Q: The target is aldehyde reductase from Cyclophyllidea, a group of tapeworms, and the stretch used here may be only one domain of it. The binder is a minibinder of 64 residues.
Target sequence: MLEFGGLPLKRKILLVDLEAAECLFFQTGFTHIGLANCTRQQLTHVLKYADKQPKYLQVEASVHFPNSSIMALSRTANIIPIASNVFGKFSGTLDPSAIMPIEEEAVKKIAEVHHKSEGQILVKHALQRGLCPLIQSNSRTRIIAYSEVDDFELTKEEMYILSTTLIKQR
Starting binder sequence: MIEELSEEMQLVLAFLKKPEPIVIIMDKADEELLKELKKKYKDAKIRVKKDGKAIIIIPKKEEE

This is the structural model for those sequences.
């Protein structure tokens, strides 16, 4: 599973099997390494014992699973946070009644207020959290829409709602 | 075993001052998509991976 296959620059992805979870090392450009799918504990271990510090961290981050603890650690450690699964399509839950982030009433209401799509709201939310959203799409219409997110700002109240009130138990 | 960030890339990252790009992965970016993006969003910087499988969108107007 190559979570970074689409990132820019020359990349090599190195897989390292870590005991508690599959933590992936990858190389971007010529000198930097990144971590993918790591727990906070695994990141802490790497920061403590690794000779070369990681520059990138790619983990799931969505309104349903903000992953705030590991993202806060990444910021303290000066690691660039990359948010995968922003739309929740690859959730770790098997609950068939689960709704997608774009189906949340709060997301729909905020999208209506700003005259944007739910997808645009979720992308903007990740950007305003200071994350680099990593998105998969073959839809020309949606790709263009994701570029149209610099003409509005989510308010502090909207950011609070999106960041704290939609979290799902995992 | 891990190579250092190139001097050129180090300068680019320092100059960007925390841009948050959007990275979009696709099967293949075609010329029609690229024309639409450039036509509609003159201030956004769009970079395309050579194999056409990723587009990077920098939506802010700040310098690179």
């Amino acid at each position: 599973m190559l979570e970074f296959g689409g990132l820019p620059l020359k990349r090599k992805i190195l897989l390292v099997d870590l005991e508690a979870a599959e933590c992936l090392f990858f190389q971007t450009g010529f000198t930097h390494i990144g971590l993918a799918n790591c727990t906070r504990q695994q990141l802490t271990h790497v920061l403590k014992y690794a000779d070369k510090q990681p520059k990138y961290l790619q983990v799931e981050a969505s309104v349903h699973f903000p992953n705030s603890s590991i993202m806060a650690l990444s910021r303290t450690a000066n690691i660039i946070p990359i948010a995968s699964n922003v739309f929740g399509k690859f959730s770790g839950t098997l609950d068939p009644s689960a709704i997608m982030p774009i189906e949340e009433e709060a997301v729909k209401k905020i999208a209506e207020v700003h005259h944007k799509s739910e997808g645009q709201i979720l992308v903007k939310h990740a950007l305003q959290r200071g994350l680099c959203p990593l998105i998969q799409s073959n839809s020309r219409t949606r790709i263009i829409a994701y570029s149209e997110v610099d003409d509005f700002e989510l308010t502090k109240e909207e950011m609070y709602i999106l960041s704290t009130t939609l979290i799902k138990q995992r | 075993m891990i190579e250092e960030l190139s001097e050129e890339m180090q300068l680019v990252l320092a100059f960007l001052k925390k841009p948050e790009p959007i990275v979009i992965i696709m099967d293949k970016a075609d010329e029609e998509l690229l024309k639409e993006l450039k036509k509609k969003y003159k201030d956004a910087k769009i970079r395309v991976k050579k194999d056409g499988k990723a587009i990077i969108i920098i939506p802010k107007k700040e310098e690179e």
How does the starting design sit on the target?

A: Its core is an edge-to-edge pairing of strands. Binder V23 and I25 form backbone hydrogen bonds with the target strand at P133, I135 and S137, and their side chains lie on target L134. The alternate residues face the other way: I22 toward target V123, L127 and P133, and I24 and M26 toward target I143. Binder helix 2 covers the target helix around I143 and I144 with L33 and L37, while D30 forms a salt bridge with target R140. Near the end of that helix, binder Y41 meets target S147 and E148. All of this is computed: the structures are predicted, and each verdict on binding rests on a score calculated from the predicted interface, not on an experiment. Whether any of these designs really binds is unknown.

Q: Start in the middle of the pairing strand. Should V23I be considered a gain-of-binding variant?

A: Yes, it is predicted to gain binding, so I23 enters the parent. V23 already lies on target L134 and pairs through its backbone with P133 and I135. I23 keeps all of that and also reaches target I82. The likely reason is size: isoleucine carries one more carbon to bury among greasy neighbours.

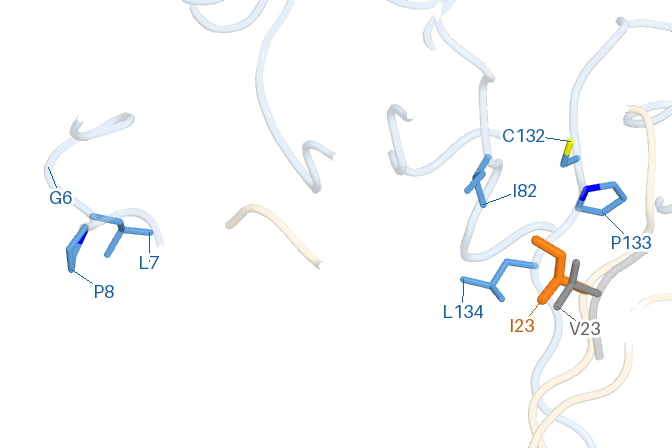
V23I, with the old side chain in gray, the new one in orange and target residues, including I82, P133 and L134, in blue. The close-ups each come from a single predicted structure, whose polar contacts are dashed; the description keeps to bonds found in a majority of the models.

Q: Now helix 2. If we swap in the L37F variant, does the binder hold onto the target any differently?

A: Not really; the predicted hold is about the same, and the parent keeps L37. In the parent, L37 rests on target I144. F37 spreads over I143, I144 and S147, but the pose shifts and I23 loses its touch on target I82. The extra aromatic surface may simply be offset by such changes elsewhere.

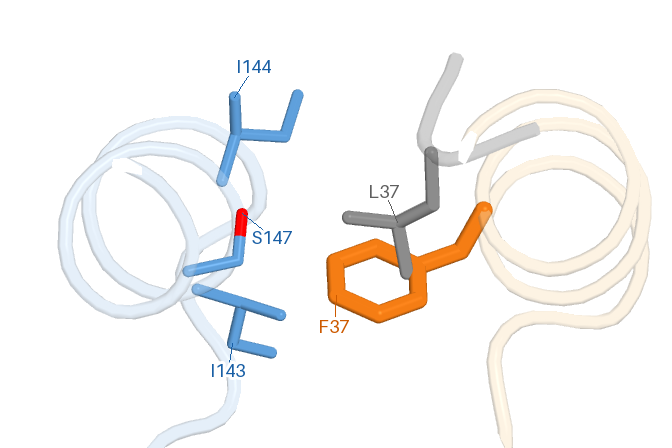
L37F beside target I143, I144 and S147.

Q: Is it correct to say that the F15Y mutant, changed in helix 1, outperforms the parent in binding the target?

A: Incorrect; its predicted performance is on par, and F15 stays. Neither the phenylalanine nor the tyrosine makes a lasting contact with the target, so the added hydroxyl has no partner there. That fits a flat result.

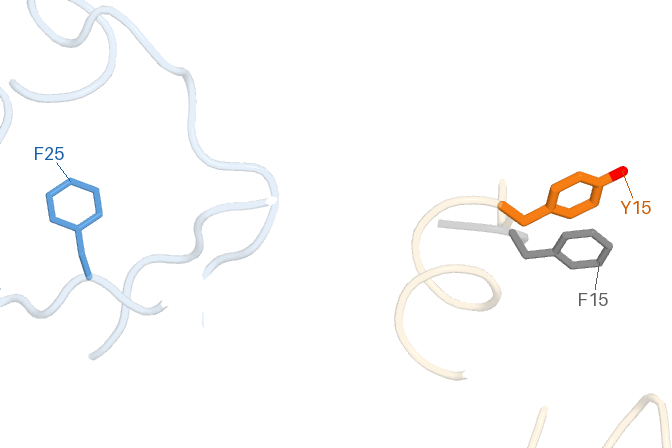
F15Y, with target F25 drawn nearby.

Q: Tighter or looser binding after P21T, at the start of the pairing strand?

A: Tighter, by prediction, and T21 joins I23 in the parent. P21 lies against target C132. T21 makes only light contact with C132 and its neighbours L127, L131 and P133, so its own contacts don't account for the gain. The pose also shifts, bringing binder I2 and L5 against target Q27, with L5 touching T28 as well. Those new contacts may contribute, but the model doesn't separate their effect.

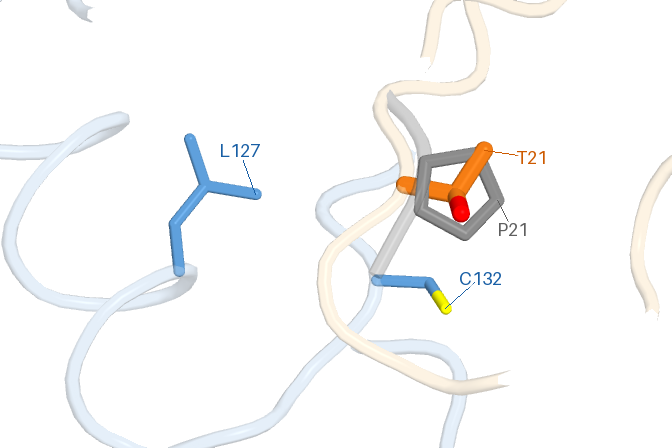
P21T near target L127 and C132.

Q: What does I23G do to binding, now that I23 is part of the parent?

A: It weakens predicted binding, so I23 stays. G23 keeps the backbone hydrogen bonds to target P133 and I135, but the side chain that covered I82 and L134 is gone. The strand pairing alone is probably not enough here; the greasy side chain seems to matter too.

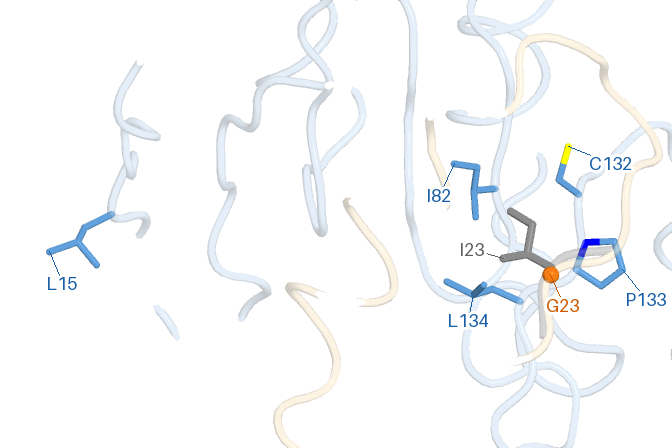
I23G against target I82, P133 and L134.

Q: Back to helix 2. Should L33Y be considered a gain-of-binding variant?

A: No, it is predicted to lose binding, and by a large margin. The parent keeps L33. Both L33 and Y33 lie on target R140, I143 and I144, so the list of partners doesn't explain the drop. Tyrosine is bulkier and more polar than leucine, which may suit this mostly greasy spot poorly. The pose also shifts, and binder L5 leaves target Q27 and T28.

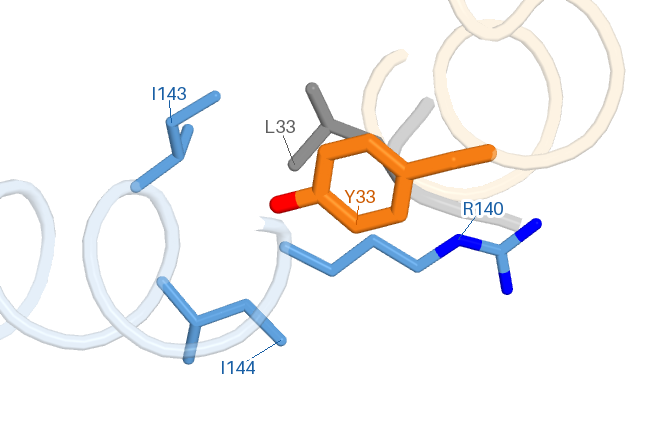
L33Y over target R140, I143 and I144.

Q: If we swap in the Y41F variant, in the loop after helix 2, does the binder hold on any differently?

A: Yes, it is predicted to lose some of its hold, and Y41 stays. In the parent, the Y41 side chain lies on target S147 and hydrogen-bonds to that residue's backbone. F41 still covers S147 but has no hydroxyl, so the hydrogen bond disappears. That loss is the simplest explanation.

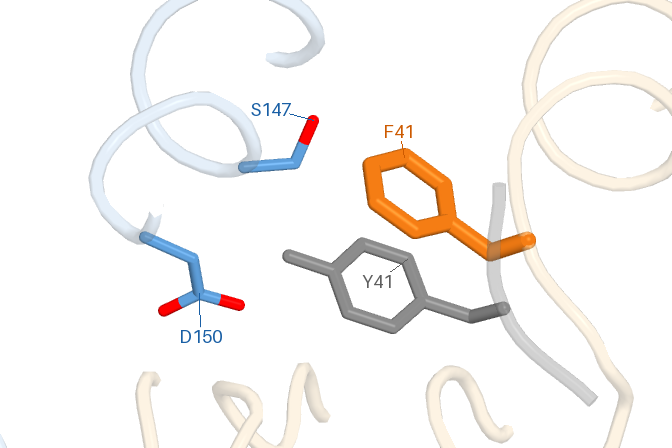
Y41F beside target S147 and D150.

Q: Is it correct to say that the D30E mutant, in the loop before helix 2, outperforms the parent?

A: Incorrect; it underperforms in the prediction, so D30 stays. D30 forms a salt bridge with target R140. E30 has the same negative charge on a side chain one carbon longer, yet it settles into no lasting contact with the target. Charge alone seems not to be enough here; side-chain length probably matters as well.

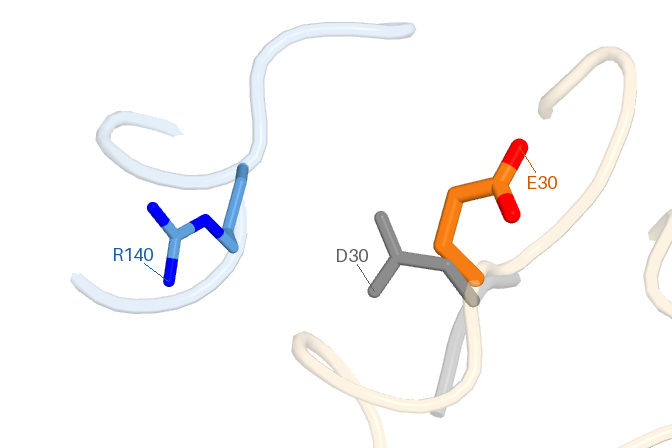
D30E near target R140.

Q: Tighter or looser binding after I24K, in the pairing strand?

A: Much looser, as predicted; the parent keeps I24. I24 lies against target I143. With K24, the model no longer settles on a trustworthy placement of the binder, so there are no new contacts to interpret. A positive charge set against a greasy isoleucine is a plausible cause.

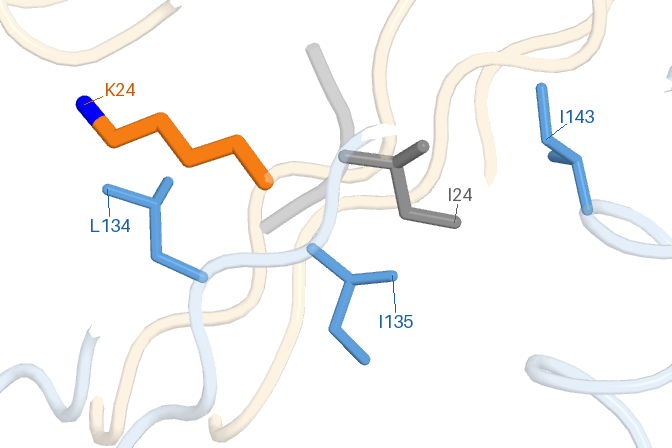
I24K, with target L134, I135 and I143.

Q: What does L37N do to binding, at the helix 2 position tried earlier with phenylalanine?

A: Nothing notable; predicted binding holds steady, and L37 remains. In this parent, L37 only grazes target I144 and S147, and N37 grazes I143 and S147 instead. With so little contact either way, it makes sense that a polar residue costs little.

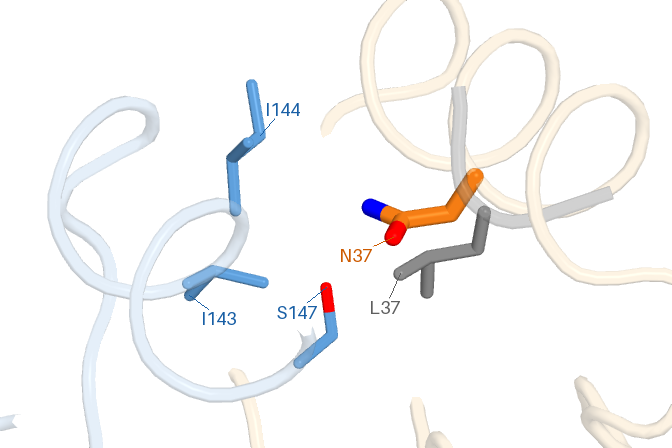
L37N near target I143, I144 and S147.

Q: Should K60M be considered a gain-of-binding variant? It lies in the loop near the binder's end.

A: Yes, it is predicted to gain binding, so M60 joins I23 and T21 in the parent. K60 has no lasting contact with the target, whereas M60 lies on target L127 and D150. Methionine's uncharged, flexible side chain is a natural match for L127. The pose shifts too, so contacts elsewhere may share in the gain: binder L13 now meets target Y56, and M26 meets N138.

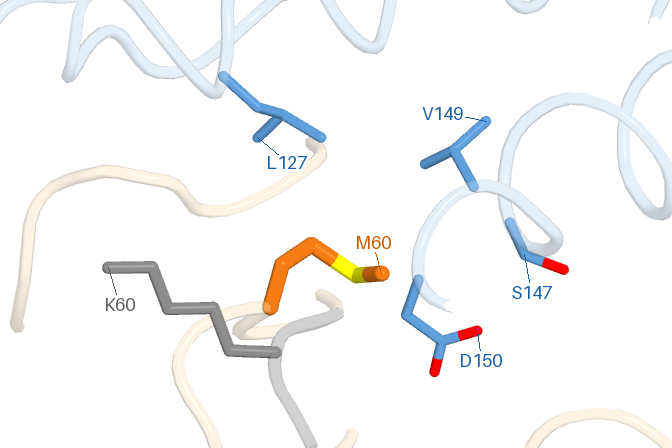
K60M among target L127, V149 and D150.

Q: If we swap in the E4N variant, in the binder's opening loop, is there any difference in hold?

A: Not really; the prediction is much the same as before, and E4 stays. E4 only brushes target I13, and N4 only brushes target F4. Exchanging one slight contact for another gives little reason for binding to change.

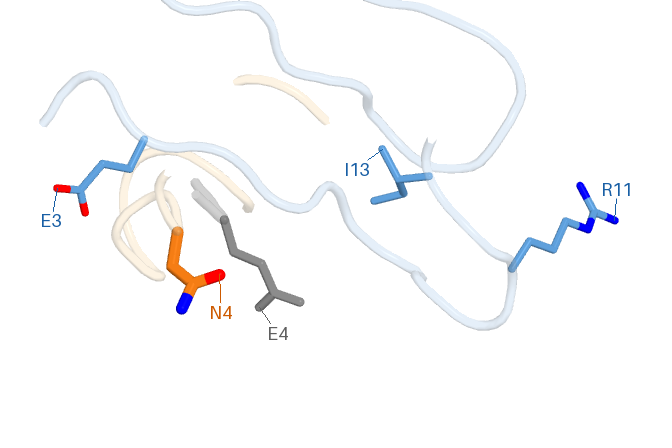
E4N, with target E3, R11 and I13 drawn.

Q: Is it correct to say that the E3D mutant, one residue earlier, outperforms the parent?

A: Incorrect; predicted performance is on par, and E3 stays. This one is puzzling, because E3 lies on target L15 and pairs with it backbone to backbone, while D3 has no lasting contact. Binder L16 picks up target C132, but whether that compensates is unclear. The contacts don't settle it.

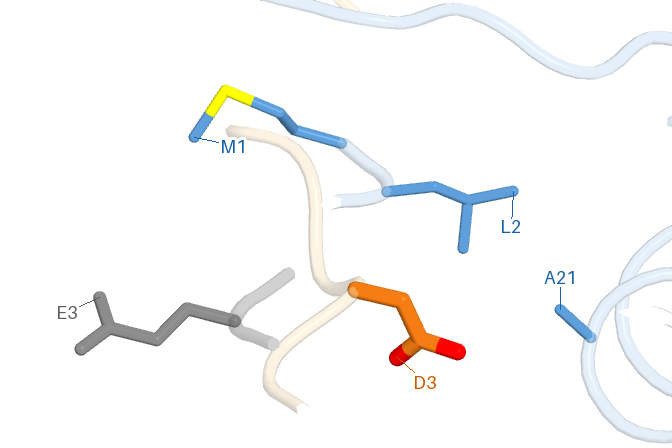
E3D, with the old binder laid onto the new pose and target M1, L2 and A21 drawn.

Q: Tighter or looser binding after L5Y, in the same loop?

A: Much looser, by prediction, so L5 stays. In the current parent, L5 nestles against target I13, V16 and F26. Y5 merely brushes L14, and the pose shifts, with L13 also leaving target F26. Tyrosine's larger, more polar side chain probably fits this greasy patch less well.

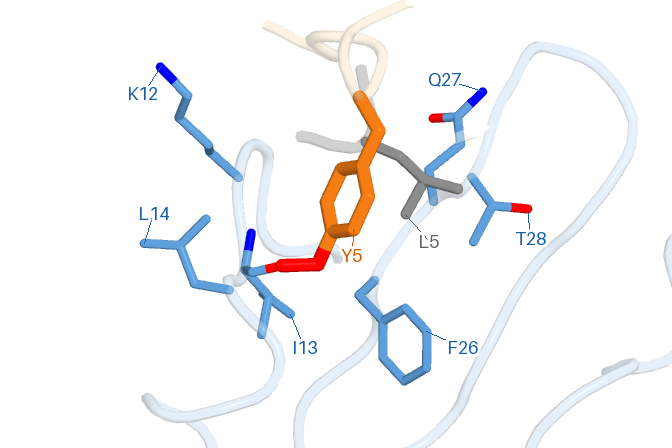
L5Y, with the old binder laid onto the new pose and target I13, L14 and F26 among the residues drawn.

Q: What does T21I do to binding, at the position that was proline at the start?

A: It weakens predicted binding sharply, and T21 stays. T21 touches target L127, L131, C132 and P133 only lightly. I21 lies more firmly on C132, yet the pose shifts and neighbouring E20 leaves L127 and G130. Firmer contact at position 21 evidently doesn't guarantee a better prediction, and the contacts give no clear cause.

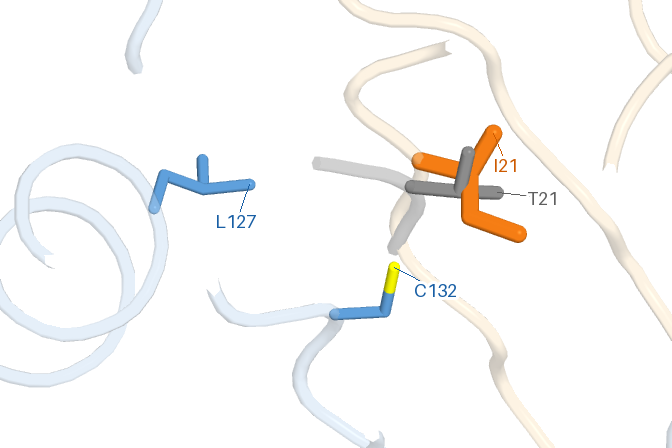
T21I near target L127 and C132.

Q: Should L33G, back in helix 2, be considered a gain-of-binding variant?

A: No, it is predicted to lose binding heavily, and L33 stays. L33 covers target R140, I143 and I144, while G33 just brushes R140. Removing the side chain uncovers the greasy pair, which is the likeliest reason. Glycine may also loosen the helix.

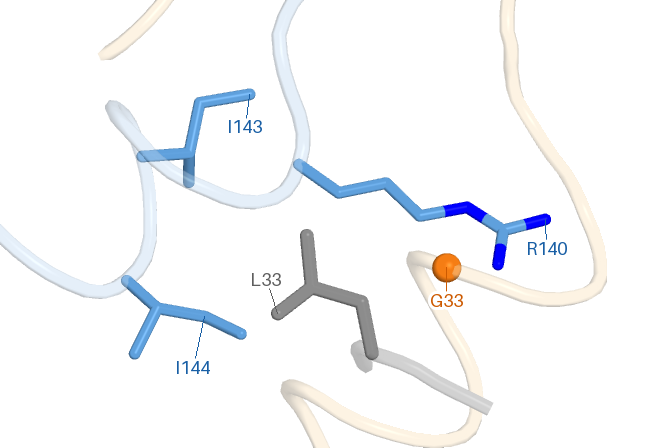
L33G over target R140, I143 and I144.

Q: If we swap in L33F at that same position, does the binder hold on any differently?

A: Yes, it is predicted to lose hold, and L33 stays. F33 lies on the same target residues as L33: R140, I143 and I144. Bulk may be the trouble, since phenylalanine is greasy but larger than leucine. The pose also shifts, and binder E36 loses its salt bridge with R140.

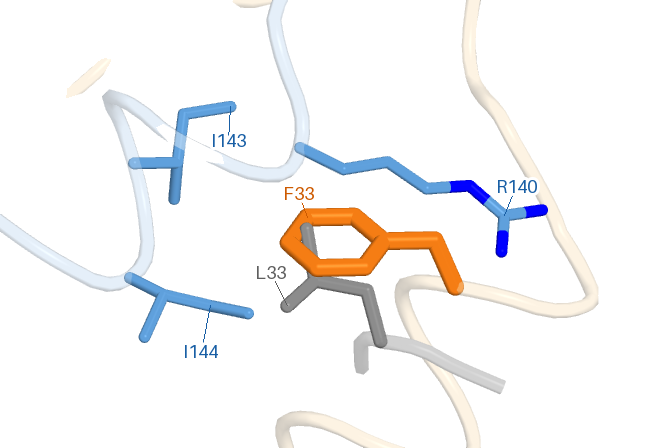
L33F over target R140, I143 and I144.

Q: So which design comes out on top?

A: The parent as it now stands, carrying V23I, P21T and K60M. It is predicted to bind far better than the starting design.
Final binder sequence: MIEELSEEMQLVLAFLKKPETIIIIMDKADEELLKELKKKYKDAKIRVKKDGKAIIIIPMKEEE

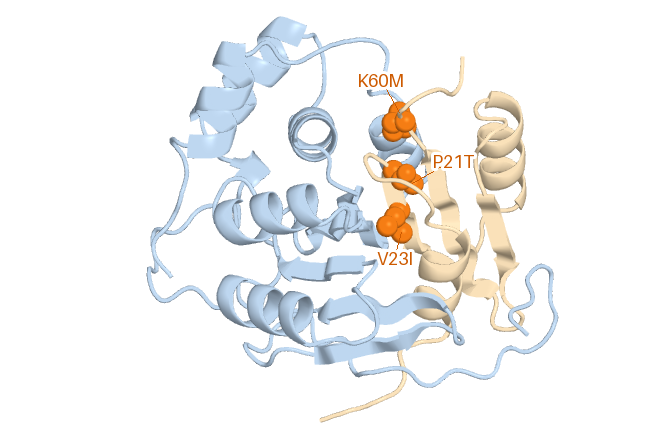
The whole final complex, with the target in pale blue, the binder in pale orange and the side chains that differ from the start as orange spheres.

Q: What does this target want from a binder?

A: The predictions favor a strand that pairs with target P133 to S137 and carries greasy side chains. At 23, isoleucine is preferred to valine or glycine, covering I82 and L134. At 24, isoleucine suits I143, and lysine should be avoided. Position 21 favors threonine over proline or isoleucine, though the reason is unclear.

On helix 2, position 33 wants leucine against I143 and I144; glycine, phenylalanine and tyrosine all fare worse. Position 37 is forgiving. Around the helix, polar partners need precision: aspartate at 30 for R140, and tyrosine at 41, hydroxyl included, for S147.

Toward the chain ends, leucine at 5 suits the patch formed by I13, V16 and F26, where tyrosine does poorly. Methionine at 60 is favored over lysine beside L127, though the pose shift may share the credit. Positions 3, 4 and 15 tolerated the single substitution tried at each. The broad advice is to fill greasy spots with side chains of the right size, keep charge out of them, and retain polar groups that have a partner.